Scientist: The target is the sulfur transfer complex subunit TusB from Pasteurellaceae: MLYTFAHASYDLVSFEQYIQAASPDDALLFWQDGVWALIKYADKLKDCCGKIYVLQQDLAARNLCLDHLSPYLAISELALSEWVTLTERYFPQFAR

The starting minibinder is: NNQARKDHRLFVKLLRETLQKLEAGEMSAKQGEAFVRKNAKKFSKKMAKLFKLYAFAFIKAVS

Colleague: All structures and binding effects here are computed predictions, so experiments could show something different.

Scientist: What does Arg16→Phe, in the binder's first helix, do in the first round?

Colleague: It is predicted to bind far more weakly. Arg16 lies against target Val84 and forms a salt bridge with target Glu88. Phenylalanine cannot pair with that charge, and no reliable bound arrangement emerges. The starting design remains the parent sequence, our running best.

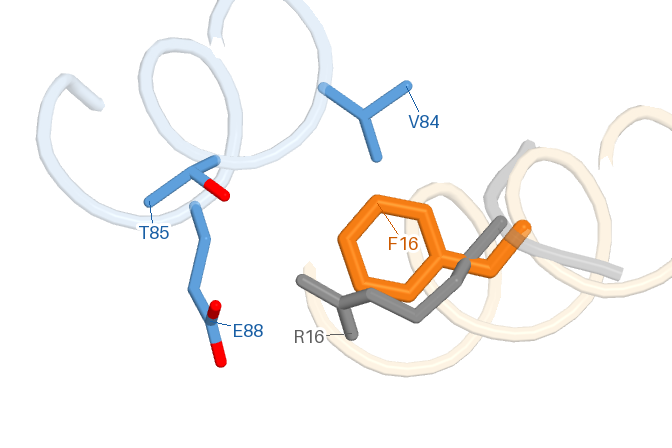
Arg16→Phe overlaid on the parent's pose, with the old side chain gray, the new one orange, and target Val84, Thr85 and Glu88 blue. Here and below, any dashes link polar atoms that lie close in one sampled model; some don't hold up in repeat predictions, and the text doesn't count them.

Scientist: And Leu53→Phe, in the third helix?

Colleague: That is inferior by the score. Both side chains rest against target Trp31, so the contacts alone don't explain the preference for leucine.

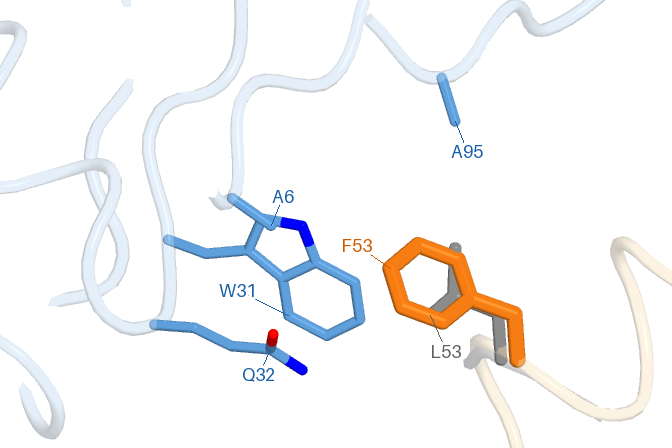
Leu53→Phe with target Ala6, Trp31, Gln32 and Ala95.

Scientist: How does Val12→Arg fare in the first helix?

Colleague: It brings a large predicted loss. Valine touches target Glu88, but with arginine the binder has no dependable placement. Despite the acid nearby, the site may lack room for a long side chain.

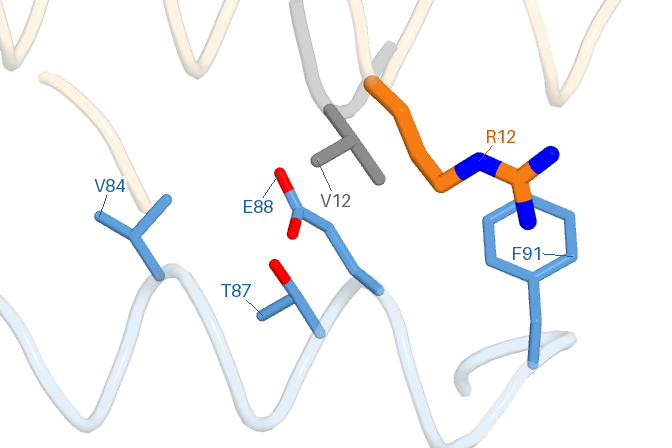
Val12→Arg with target Val84, Thr87, Glu88 and Phe91.

Scientist: What about Arg16→His?

Colleague: It is predicted to impair binding severely, and the complex becomes uncertain. Histidine is shorter and mostly neutral, so it probably cannot replace the salt bridge to target Glu88.

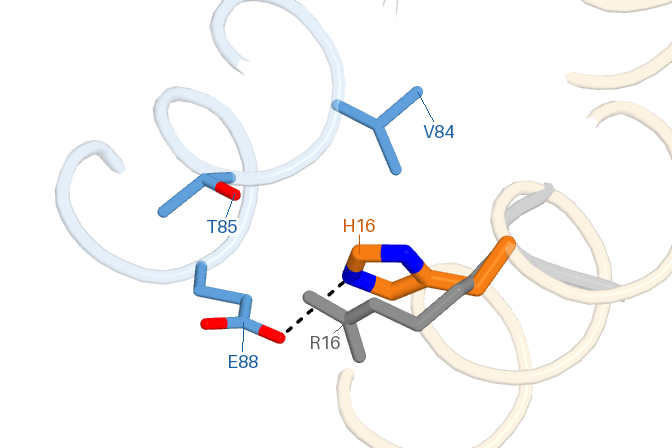
Arg16→His with target Val84, Thr85 and Glu88.

Scientist: And Arg16→Val?

Colleague: Far inferior by the score, with no trustworthy pose. Valine could suit target Val84 chemically, but it has little reach and no charge to offer Glu88.

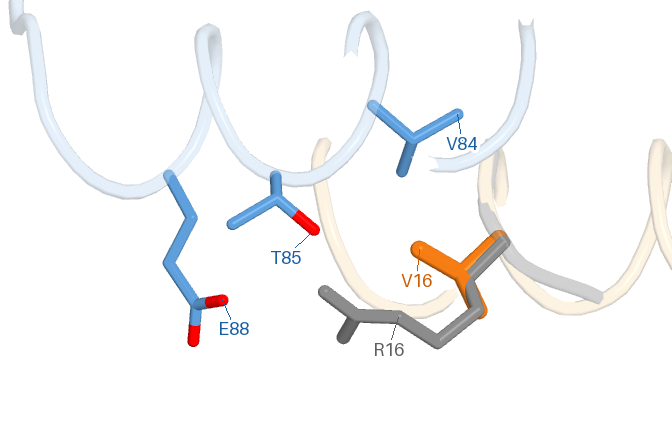
Arg16→Val overlaid on the parent's pose, beside target Val84, Thr85 and Glu88.

Scientist: What happens with Arg16→Lys?

Colleague: A predicted loss, though smaller than for the other replacements here. Lysine keeps the contact with target Val84 and the salt bridge to Glu88, which it also lies against, while binder Val12 gains target Thr87. Positive charge seems to supply much of what is needed, and arginine's broader guanidinium group may pair better with the carboxylate.

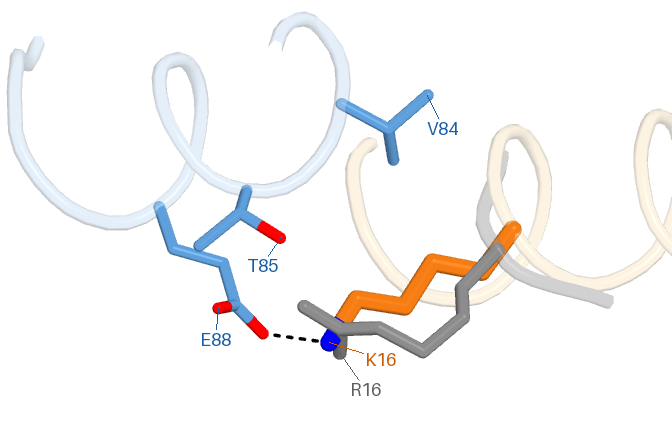
Arg16→Lys with target Val84, Thr85 and Glu88.

Scientist: What does Ala4→Phe do, near the start of the first helix?

Colleague: Predicted binding is about unchanged, so alanine stays. It only grazes target Phe91, whereas the new ring lies against Phe91 and Pro92, and binder Leu15 gains target Val84. Added contacts need not bring a benefit.

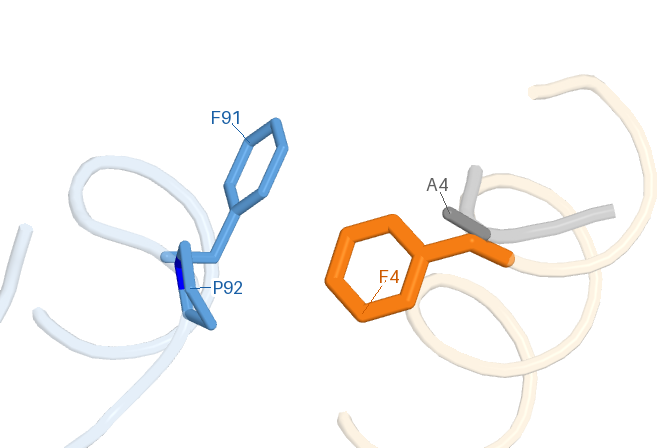
Ala4→Phe with target Phe91 and Pro92.

Scientist: And His8→Tyr, a turn further along?

Colleague: That is predicted to bind much more weakly. His8 hydrogen-bonds to the backbone of target Thr87 and leans on Phe91, while the tyrosine variant cannot be placed with confidence. The longer side chain probably cannot reproduce that bond's geometry.

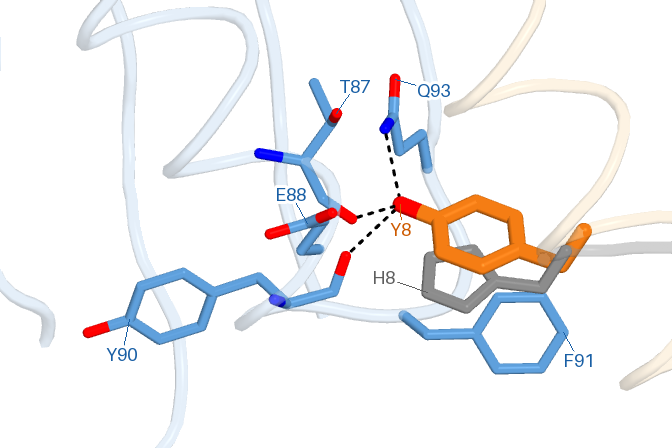
His8→Tyr with target Thr87, Glu88, Tyr90, Phe91 and Gln93.

Scientist: How about Phe58→Met, in the third helix?

Colleague: It is predicted to bind more tightly and becomes the parent sequence. Phenylalanine touches target Leu80, Trp83 and Val84, and methionine keeps only Trp83. Elsewhere, however, binder Leu15, Tyr54 and Ala61 gain contacts with target Val84, Thr87 and Leu80, respectively. A slimmer, flexible hydrophobic side chain may let both helices settle against the target.

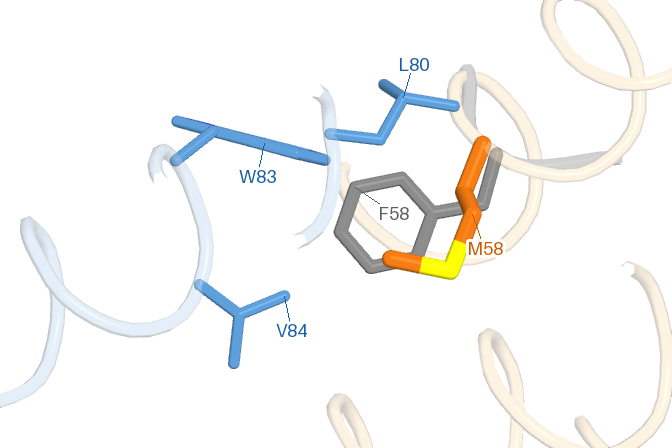
Phe58→Met with target Leu80, Trp83 and Val84.

Scientist: What comes of Ser28→Asp, in a binder loop?

Colleague: It is superior by the score and joins Met58 in the parent sequence. Neither residue has a lasting contact with the target, so the interface offers no explanation. An effect on loop shape or overall charge is possible.

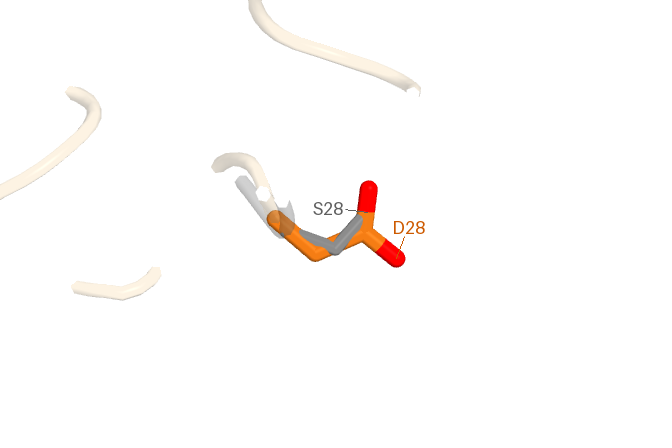
Ser28→Asp, with no target residue close enough to draw.

Scientist: And Phe43→Leu, also in a loop?

Colleague: A large predicted gain, carried forward with Met58 and Asp28. Again, neither side chain steadily touches the target. Leucine might help the binder's own helices fit together, but that is conjecture.

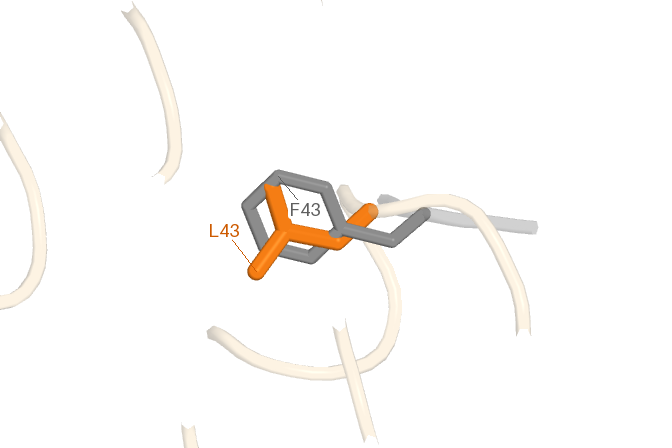
Leu43 replacing phenylalanine (Phe43→Leu), with no target residue near enough to show.

Scientist: On that parent sequence, what does Met58→Arg do?

Colleague: It is predicted to impair binding greatly. Methionine rests on target Trp83, whereas arginine leaves the docking unresolved. Burying a charge among target Leu80, Trp83 and Val84 is probably costly.

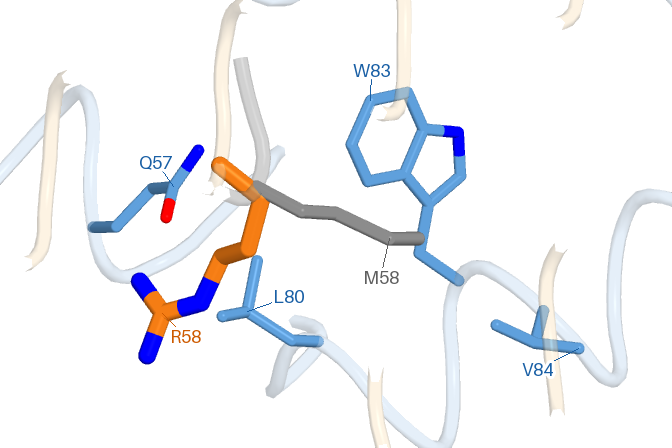
Met58→Arg overlaid on the parent's pose, beside target Gln57, Leu80, Trp83 and Val84.

Scientist: And Met58→Trp?

Colleague: By the score, it is far inferior. Tryptophan reaches target Leu80 and Val84 as well as Trp83, and binder Phe11 and Val12 gain target Gln93 and Thr87, respectively. But binder Tyr54 loses its packing against target Thr87 and Gln93, and its hydrogen bond switches from Gln93 to Thr4. Bulk here seems to shift the neighboring interface, which also fits methionine's advantage over phenylalanine.

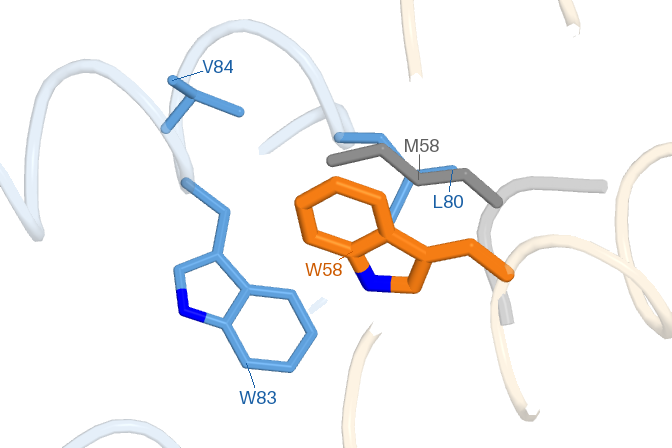
Met58→Trp with target Leu80, Trp83 and Val84.

Scientist: What does the round with Ala4→Ser show?

Colleague: No real difference by the score, and the parent sequence stands. Serine gives up alanine's faint touch on target Phe91. With phenylalanine also making little difference, this position looks tolerant.

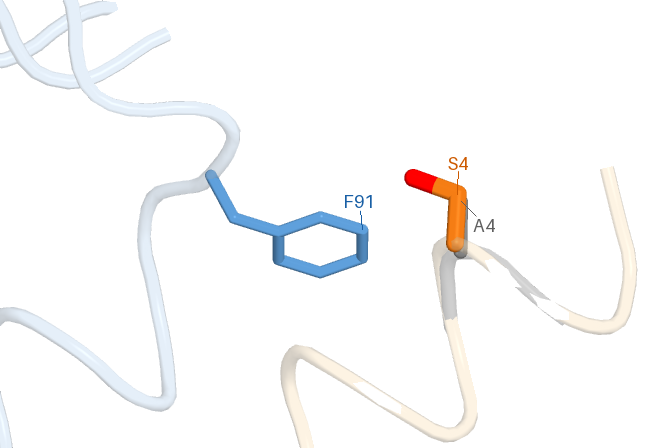
Ala4→Ser with target Phe91.

Scientist: How does Leu15→Phe fare, in the first helix?

Colleague: Much weaker binding is predicted. In the parent sequence Leu15 sits against target Val84, but the variant has no convincing bound pose. Both residues are hydrophobic, so the ring's size or shape is the likely problem.

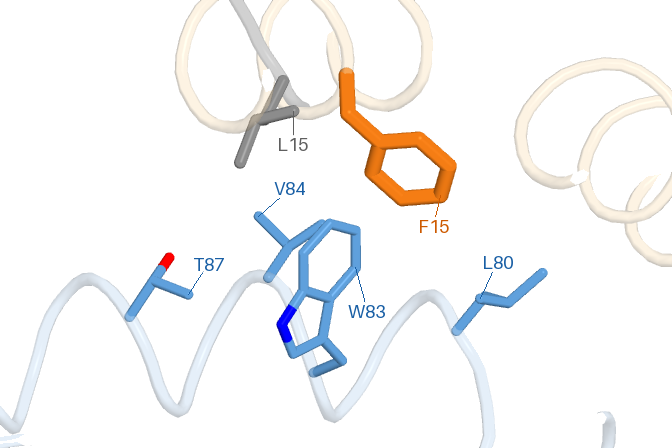
Leu15→Phe with target Leu80, Trp83, Val84 and Thr87.

Scientist: And Leu19→Tyr, one turn along?

Colleague: That substitution gives a large predicted loss. Tyrosine keeps leucine's contacts with target Leu80 and Ser81 and adds Val84, so no missing contact accounts for it. A bulky ring with a polar tip may fit this surface less comfortably.

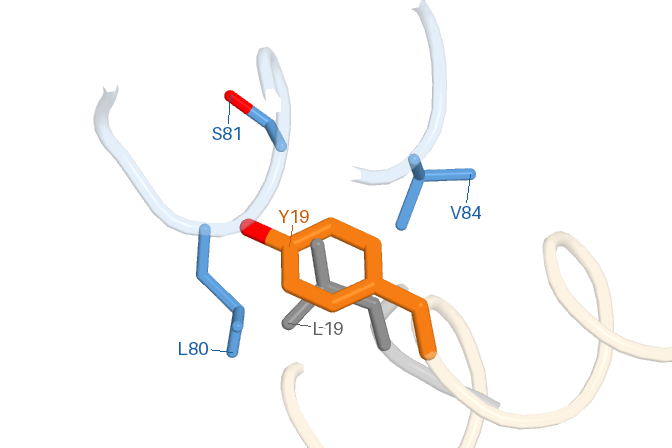
Leu19→Tyr with target Leu80, Ser81 and Val84.

Scientist: What about Val12→Asn?

Colleague: It is predicted to impair binding, so valine stays. Asparagine still touches target Glu88 and adds a hydrogen bond to Thr87, but binder Tyr54 loses its packing against target Gln93. The new bond may not repay the cost of stripping water from an amide. Together with the arginine result, this suggests a preference for a compact, nonpolar residue.

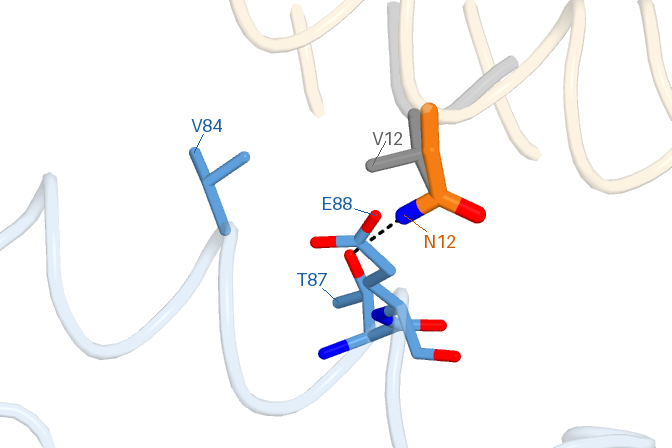
Val12→Asn with target Val84, Thr87 and Glu88.

Scientist: Which design is best overall?

Colleague: The one carrying Ser28→Asp + Phe43→Leu + Phe58→Met. It is far superior to the start by the score, and its interface is confidently modelled. Its sequence is: NNQARKDHRLFVKLLRETLQKLEAGEMDAKQGEAFVRKNAKKLSKKMAKLFKLYAFAMIKAVS

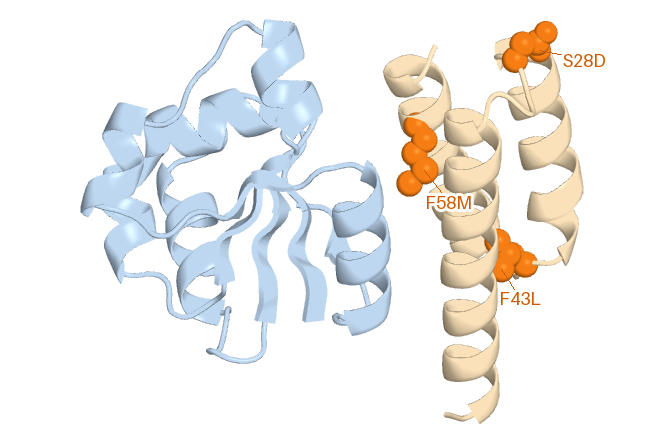
The final complex, with the target pale blue, the binder pale orange, and binder Asp28, Leu43 and Met58 as orange spheres.

Scientist: So what does this target want from a binder?

Colleague: The predictions favor close hydrophobic packing with a few well-placed polar groups. On the binder's first helix, that means His8 bonding to the backbone of target Thr87, and Arg16 pairing with target Glu88. Around them go aliphatic side chains: Val12 against target Glu88, Leu15 against Val84, and Leu19 against Leu80 and Ser81.

On the third helix, they favor Leu53 against target Trp31, flexible Met58 against Trp83, and Tyr54 spanning both tryptophans while hydrogen-bonding to target Gln93. Binder Leu50 and Ala61 also touch the target, though like Tyr54 they are never varied. Away from the interface, the binder's loops do better with Asp28 and especially Leu43, while position 4 appears forgiving.

The predictions argue against losing the positive charge at binder position 16, putting arginine at 12 or 58 or asparagine at 12, and adding larger aromatic side chains at 8, 15, 19, 53 or 58, even when they touch more of the target.